# Side-chain choices for a nanobody against a phage-related protein

The target is a phage-related protein from Pseudomonadota, and the sequence used here may be just one domain of it.

Target sequence: MKRIEFRGTALVDLRDFPQSIKRDAGFQLDKVQNGLPPDDFKPMKTIGAGVVELRVRDESGAFRVVYVAKFESAIYLLHCFQKKTPKGRQA

Starting nanobody (VHH): QVQLVESGGGMVQPGGSLRLSCAASGFTFSDYFMSWVRRAPGKGPEWVSTILLGGGVKSYAESVEGRFTISRDNAKNTLYLQMNSLKPEDTALYYCAKDGDGSGGEPFDYWGQGTQVTVSS

Backbone model:
Amino acid sequence: MKRIEFRGTALVDLRDFPQSIKRDAGFQLDKVQNGLPPDDFKPMKTIGAGVVELRVRDESGAFRVVYVAKFESAIYLLHCFQKKTPKGRQA
Amino acid sequence: QVQLVESGGGMVQPGGSLRLSCAASGFTFSDYFMSWVRRAPGKGPEWVSTILLGGGVKSYAESVEGRFTISRDNAKNTLYLQMNSLKPEDTALYYCAKDGDGSGGEPFDYWGQGTQVTVSS
């Protein structure tokens, strides 16, 4: 089980998410730390090898937690943000 | 109502150890990030450590990394802080803090009255 290290502003940004998002993201990060796959994610190969975008959403929006898990020493949590609202339909 | 009751503080010599506890009630403890925050004499609040829901994901202030260990027991609704290799600069009132609901600007929405830790030199 690898420890998770928060880099930059990642912890502060995660703690600023809505509570339901923090609860879901925290649950998924616990799974990842224990070697289990998260429920919803996207590999981000263009950013770097082993980079993964964990995906969480609720009624307030879609949120992303970006981490890298290729290193034996730790999982590095790099970035947390709310995804912008998708373009709406044109009338 | 949310209640957080800290305990385990006291006087200790430099290099000593203390274990703080925080009994939580009035909310679903296992759903929230929990933190320790301390306030030294004449200073503002200083974040010490945060632990996520399952207890395996943890982060520490640089000043305490390697000396302090945060943990939680979700079955007992209790947060812990094991403090080793204590230094005079660790002297502070230690607060258990519940993470806020994420509205920005207010990282913690509840904390207790704190427990005093005094490291005499």
């Amino acid at each position: 089980m690898k420890r998770i290290e928060f880099r930059g502003t990642a912890l502060v940004d995660l703690r600023d998410f809505p509570q339901s998002i923090k609860r879901d993201a925290g649950f998924q990060l616990d799974k990842v730390q224990n070697g289990l796959p998260p429920d919803d994610f996207k590999p981000m190969k263009t950013i770097g090898a082993g980079v993964v975008e964990l995906r969480v959403r609720d009624e307030s929006g879609a949120f992303r937690v970006v981490y890298v898990a290729k290193f034996e020493s730790a999982i590095y949590l790099l970035h947390c943000f709310q995804k912008k609202t998708p373009k709406g339909r044109q009338a | 109502q949310v209640q957080l009751v800290e305990s385990g503080g006291g006087m200790v010599q430099p290099g000593g150890s203390l274990r703080l506890s925080c009994a939580a009630s009035g909310f679903t403890f296992s759903d929230y990030f929990m933190s320790w925050v301390r306030r030294a004499p004449g200073k503002g609040p200083e974040w010490v450590s945060t632990i996520l829901l399952g207890g395996g994901v943890k982060s520490y202030a640089e000043s305490v990394e390697g000396r302090f260990t945060i943990s939680r027991d979700n079955a007992k609704n209790t947060l812990y802080l094991q403090m080793n290799s204590l230094k005079p600069e660790d002297t502070a009132l230690y607060y258990c803090a519940k993470d806020g609901d994420g509205s920005g600007g207010e990282p913690f929405d509840y904390w207790g009255q704190g427990t005093q830790v005094t490291v005499s030199s």

The site on the target combines the strand residues Ile4 and Phe6 with helical residues from Leu11 to Gln33, including the positively charged Arg15, Lys22 and Arg23. Numbering runs sequentially along each chain and follows no antibody scheme. All the structures and binding effects described here are computed predictions rather than measurements.

Each design makes one substitution in the running best, which at first is the starting nanobody.

## 1. Asparagine in place of Gly56

Asparagine in place of Gly56 in CDR2 is expected to hurt. The glycine's backbone hydrogen-bonds to target Gln33, but the substituted nanobody cannot be placed reliably on the target, so what becomes of that bond is unknown. Glycine stays.

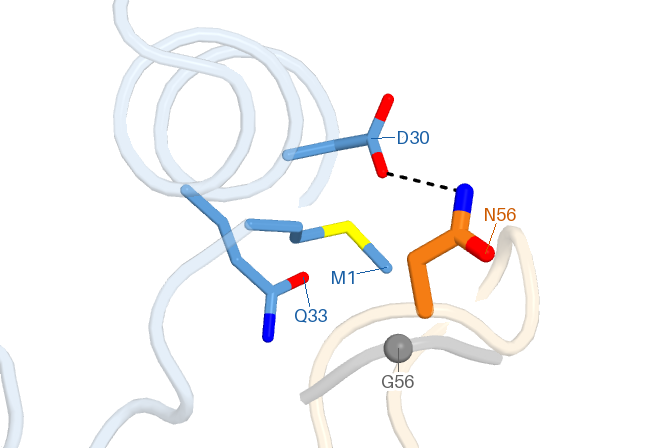
Asparagine (orange) in place of binder Gly56 (gray), with target Met1, Asp30 and Gln33 (blue). Dashes in these pictures mark polar contacts in a single prediction; only those that persist from model to model count as bonds in the text.

## 2. Methionine in place of Val57

With methionine in place of Val57 in CDR2, predicted affinity falls sharply. Valine rests against the target's hydrophobic Ile4 and Phe6, whereas methionine yields no trustworthy complex. Both side chains are nonpolar, so the patch may need valine's compact, branched shape. Valine is retained.

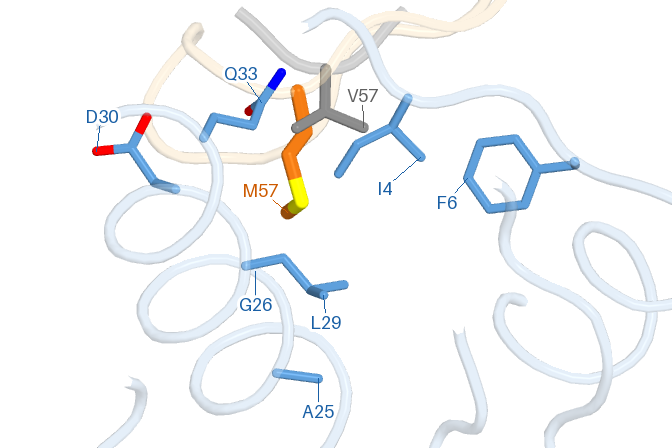
Methionine in place of binder Val57, with target residues including Ile4, Phe6 and Leu29.

## 3. Methionine in place of Thr50

Methionine in place of Thr50 in CDR2 makes a far poorer predicted binder. Threonine only grazes target Leu11 and Arg15, but light contact need not mean spare room. A longer side chain may crowd the interface, although the new complex is too uncertain to confirm this. Threonine stays.

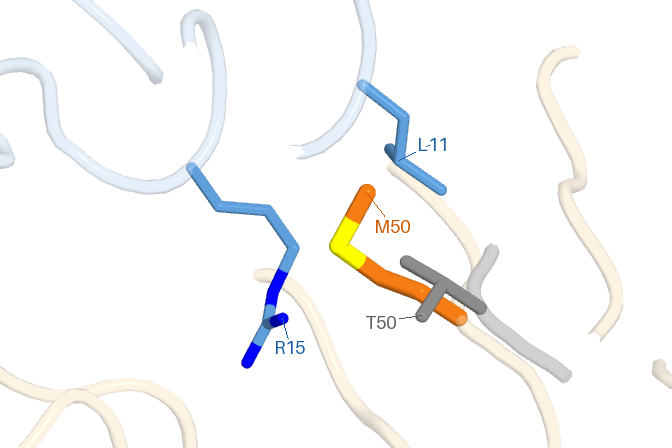
Methionine in place of binder Thr50, with target Leu11 and Arg15.

## 4. Isoleucine in place of Gly56

Isoleucine in place of Gly56 is expected to hurt badly and is dropped. No dependable complex emerges to show the fate of the backbone bond to target Gln33. Since polar and hydrophobic replacements both lose, this part of CDR2 probably depends on glycine's small size or backbone freedom.

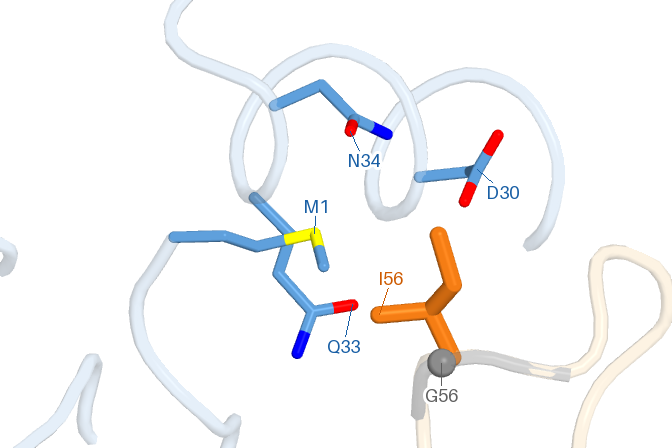
Isoleucine in place of binder Gly56, with target Met1, Asp30, Gln33 and Asn34.

## 5. Arginine in place of Ser59

With arginine in place of Ser59 in CDR2, predicted affinity falls steeply. Serine sits against target Phe6, while the arginine design has no clear binding arrangement. A long, charged side chain may fit poorly beside that ring. The starting nanobody remains the running best.

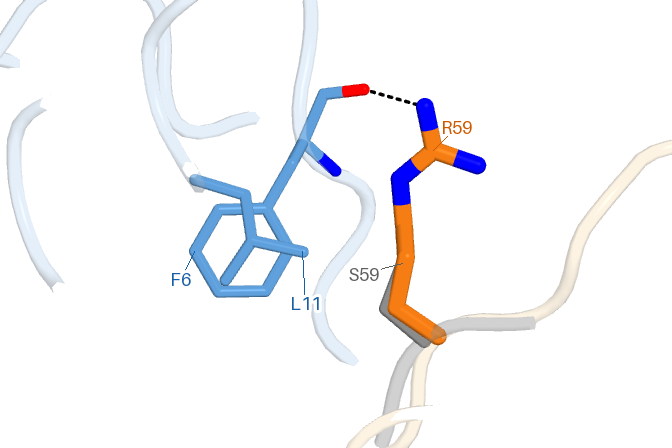
Arginine in place of binder Ser59, with target Phe6 and Leu11.

## 6. Alanine in place of Gly100

Alanine in place of Gly100 in CDR3 leaves predicted affinity about the same. The hydrogen bond to target Lys22 comes from the binder's backbone, so alanine makes it too. Neighboring binder Asp101 loses its packing against target Gln19 at no evident net cost. The substitution is not carried forward.

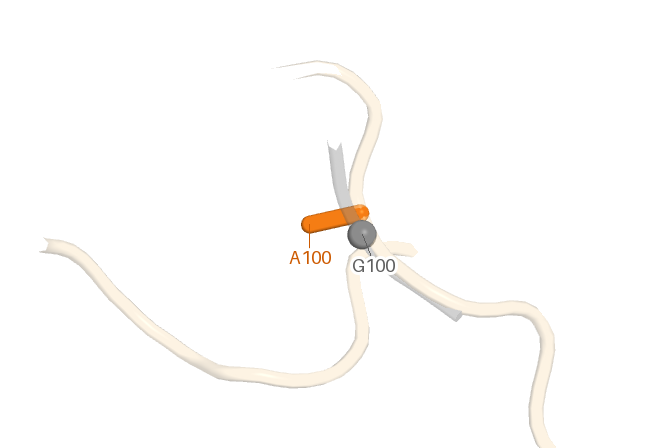
Alanine in place of binder Gly100, with no target residue near enough to draw.

## 7. Asparagine in place of Gly102

Asparagine in place of Gly102 in CDR3 is expected to help, and this design becomes the running best. Glycine only brushes the target from Arg15 to Pro18 and at Lys22. Asparagine hydrogen-bonds to the backbone of target Arg15 and Phe17 and lies against Asp16 and Phe17. Its amide can both donate and accept hydrogen bonds, which suits exposed backbone and plausibly explains the gain.

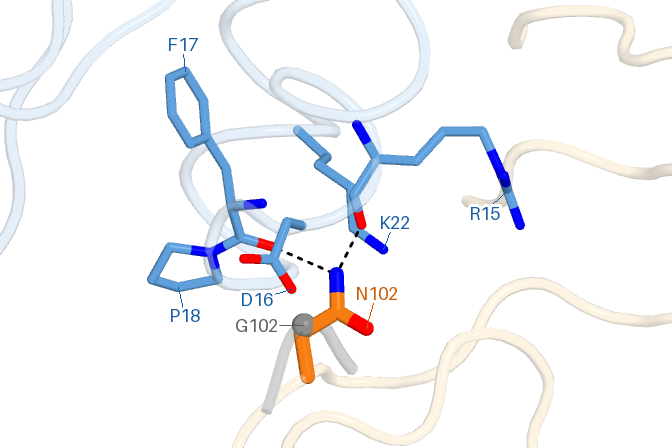
Asparagine in place of binder Gly102, with target Arg15, Asp16, Phe17, Pro18 and Lys22.

## 8. Glycine in place of Ser103

Glycine in place of Ser103 in CDR3 gives a comparable predicted binder. Serine has no consistent contact with the target, and glycine merely skims its Asp16, Phe17 and Pro18. Binder Gly104 gains a backbone-to-backbone hydrogen bond with target Asp16, perhaps offset by the cost of a more flexible loop. Serine stays.

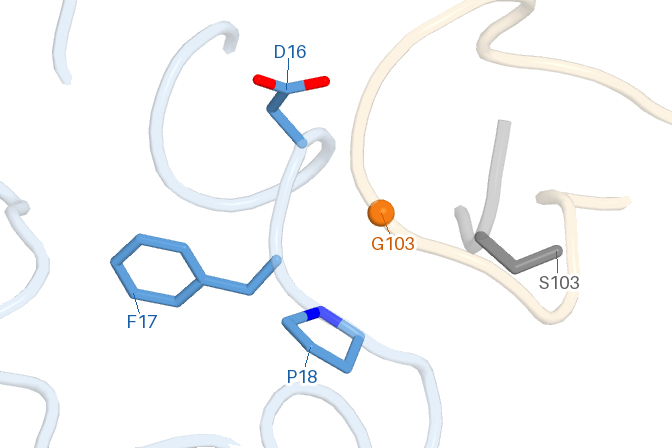
Glycine in place of binder Ser103, with the old binder overlaid on the new pose beside target Asp16, Phe17 and Pro18.

## 9. Asparagine in place of Leu53

With asparagine in place of Leu53 in CDR2, predicted affinity rises sharply, giving a new running best. Leucine leans on target Arg23 and Gly26. Asparagine hydrogen-bonds to the Arg23 backbone while fitting against Gly26 and Phe27. Because glycine has no side chain, the target helix is probably open here to a short polar group.

Elsewhere, the backbone of binder Gly56 gains a hydrogen bond to target Asp30. Binder Leu52 loses its packing against target Phe6, and binder Asp101 loses its backbone bond with target Gln19, so the effect may extend beyond one residue.

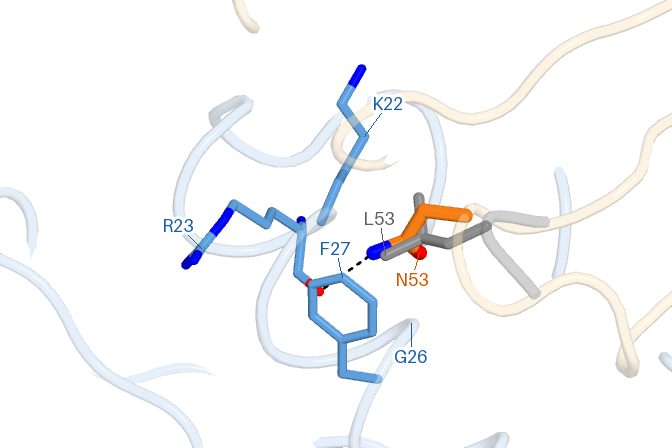
Asparagine in place of binder Leu53, with target Lys22, Arg23, Gly26 and Phe27.

## 10. Glutamine in place of Asn53

Glutamine in place of Asn53 makes a poorer predicted binder. It keeps the hydrogen bond to the target's Arg23 backbone, but its packing shifts from Gly26 and Phe27 to Arg23 and Gly26. Binder Gly56 also loses its bond to target Asp30. Glutamine offers the same amide on a chain one carbon longer, so reach appears to matter. Asparagine stays.

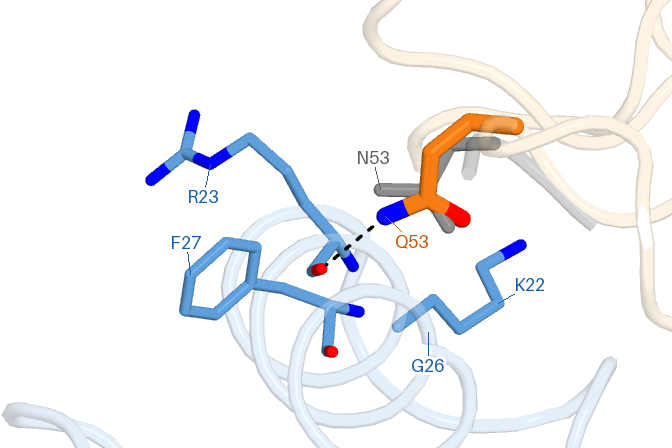
Glutamine in place of binder Asn53, with target Lys22, Arg23, Gly26 and Phe27.

## 11. Tyrosine in place of Asp99

Tyrosine in place of Asp99 in CDR3 is expected to hurt severely. Aspartate forms salt bridges with target Arg15 and Lys22, whereas neutral tyrosine simply rests against Arg15. Binder Phe33 and Phe108 lose their packing against that arginine, and binder Gly56 loses its bond to target Asp30. The aspartate, which is kept, probably balances the positive charges and helps position Arg15 for the surrounding rings.

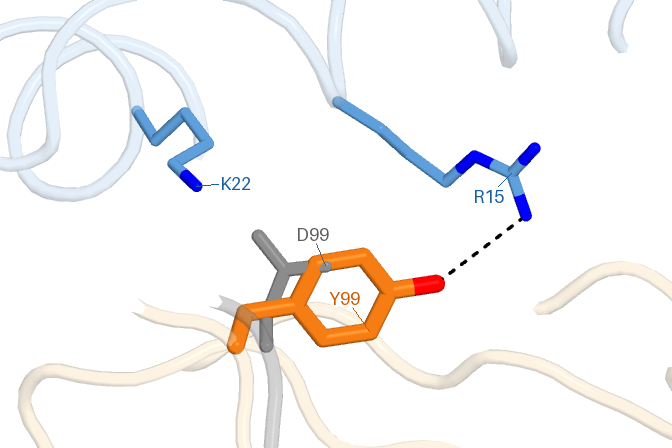
Tyrosine in place of binder Asp99, with target Arg15 and Lys22.

## 12. Glutamate in place of Asp31

With glutamate in place of Asp31 in CDR1, predicted affinity hardly moves. Both residues hydrogen-bond through their backbone to target Gln19 and lie against target Arg23. Aspartate's salt bridge with Arg23 disappears, as does the bond from binder Gly56 to target Asp30, suggesting that neither is decisive. The running best is unchanged.

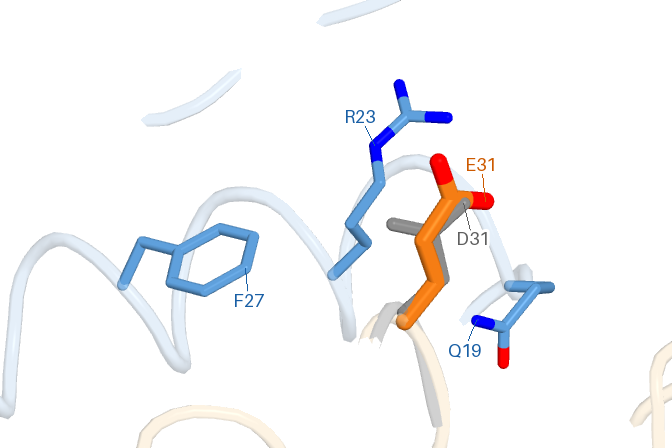
Glutamate in place of binder Asp31, with target Gln19, Arg23 and Phe27.

## 13. Tyrosine in place of Ser59

Tyrosine in place of Ser59 in CDR2 is expected to hurt, so serine stays. Tyrosine keeps serine's contact with target Phe6, adds a hydrogen bond to that residue's backbone and reaches target Leu11. These contacts do not explain the loss. Taken with the arginine result, it suggests that large side chains are unwelcome here.

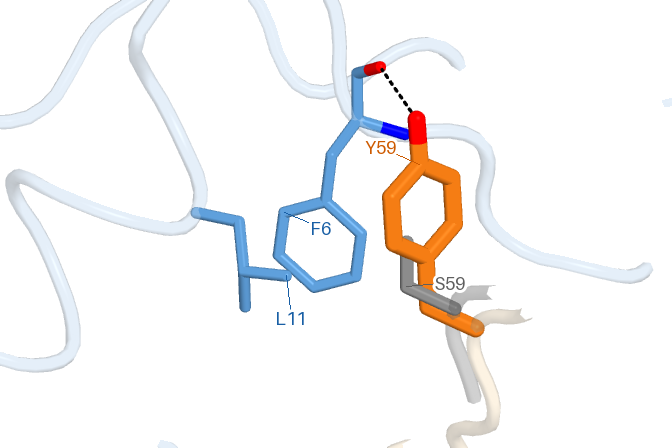
Tyrosine in place of binder Ser59, with target Phe6 and Leu11.

## 14. Leucine in place of Gly54

Leucine in place of Gly54 in CDR2 gives a better predicted binder and becomes the running best. Glycine scarcely reaches target Phe27 and Asp30, while leucine settles against both. Binder Thr50 now presses against target Leu11, and binder Leu52 regains target Phe6. The added nonpolar contact seems to outweigh what is lost: the packing of binder Asn53 against target Phe27, and the bond from binder Gly56 to target Asp30.

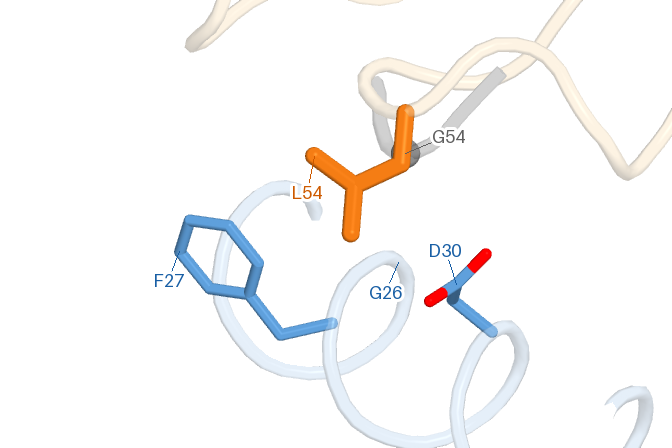
Leucine in place of binder Gly54, with target Gly26, Phe27 and Asp30.

## 15. Glycine in place of Asn102

Glycine in place of Asn102, restoring the original CDR3 residue, leaves predicted affinity essentially level. In the current running best, asparagine no longer makes its earlier hydrogen bonds and only grazes target Asp16. Glycine makes similarly faint contact with target Arg15, Asp16, Phe17 and Lys22. Asparagine is carried forward, though its advantage seems to have faded as CDR2 changed.

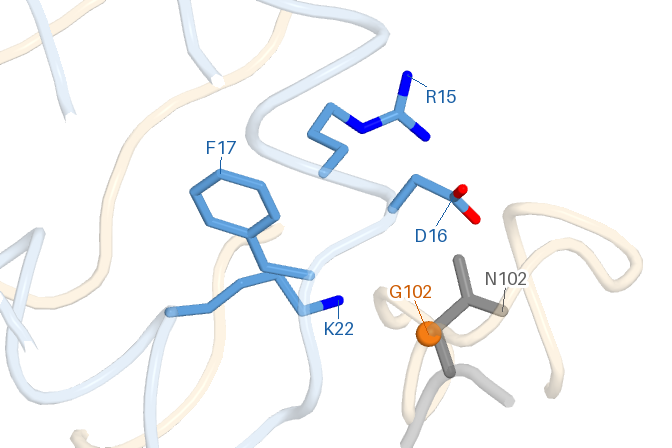
Glycine in place of binder Asn102, with target Arg15, Asp16, Phe17 and Lys22.

## 16. Glutamate in place of Asp31

Glutamate in place of Asp31, now in a binder carrying Leu54, is expected to make little difference. The backbone bond to target Gln19 and the packing against target Arg23 persist. This time glutamate forms the salt bridge with Arg23 and aspartate lacks it, the reverse of design 12. That bridge appears to be worth little either way, and aspartate stays.

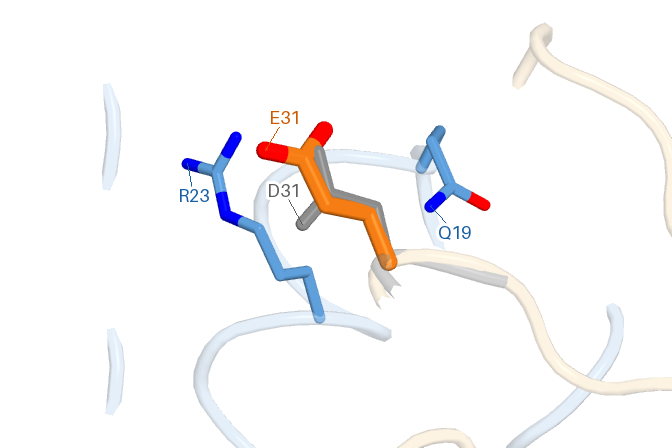
Glutamate in place of binder Asp31, with target Gln19 and Arg23.

## 17. Lysine in place of Leu54

With lysine in place of Leu54 in CDR2, predicted affinity holds roughly steady. Both side chains lie against target Phe27 and Asp30, and lysine forms no salt bridge with the latter. Its hydrocarbon stem probably supplies much the same surface as leucine, which is retained.

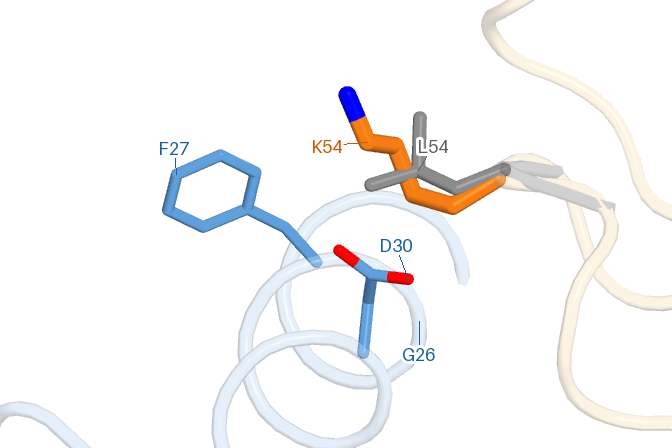
Lysine in place of binder Leu54, with target Gly26, Phe27 and Asp30.

## What this target wants from a binder

The overall best is design 14, with asparagine in place of Leu53, leucine in place of Gly54 and asparagine in place of Gly102. It is a far better predicted binder than the starting nanobody, and its interface is modelled with confidence.

Its sequence: QVQLVESGGGMVQPGGSLRLSCAASGFTFSDYFMSWVRRAPGKGPEWVSTILNLGGVKSYAESVEGRFTISRDNAKNTLYLQMNSLKPEDTALYYCAKDGDNSGGEPFDYWGQGTQVTVSS

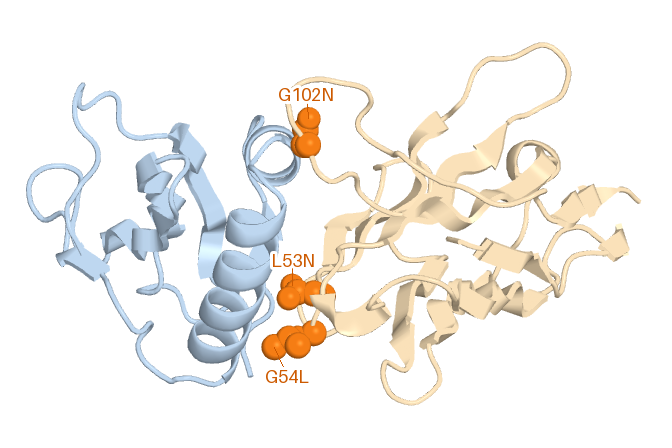
The whole complex, with the target pale blue, the binder pale orange and the side chains that differ from the start as orange spheres.

The predictions favor a negative charge at binder position 99, facing target Arg15 and Lys22, with binder Phe33 and Phe108 against the arginine. Along the target's helical surface, they favor a short amide at binder position 53, bonded to the Arg23 backbone. Position 54 benefits from enough side chain to cover target Phe27 and Asp30, and leucine and lysine serve about equally.

Around target Ile4, Phe6 and Leu11, the predictions favor the binder's compact Thr50, Val57 and Ser59, alongside Trp47 and Leu52. Glycine is preferred at binder position 56, where the backbone bonds to target Gln33. Binder positions 31 and 100 also hydrogen-bond through their backbones and tolerate the conservative substitutions tried, while the predicted benefit of Asn102 depends on the rest of the design.

The substitutions to avoid, by these predictions, are those that add bulk at binder positions 50, 56, 57 or 59, lengthen the amide at 53, or trade the charge at 99 for an aromatic ring.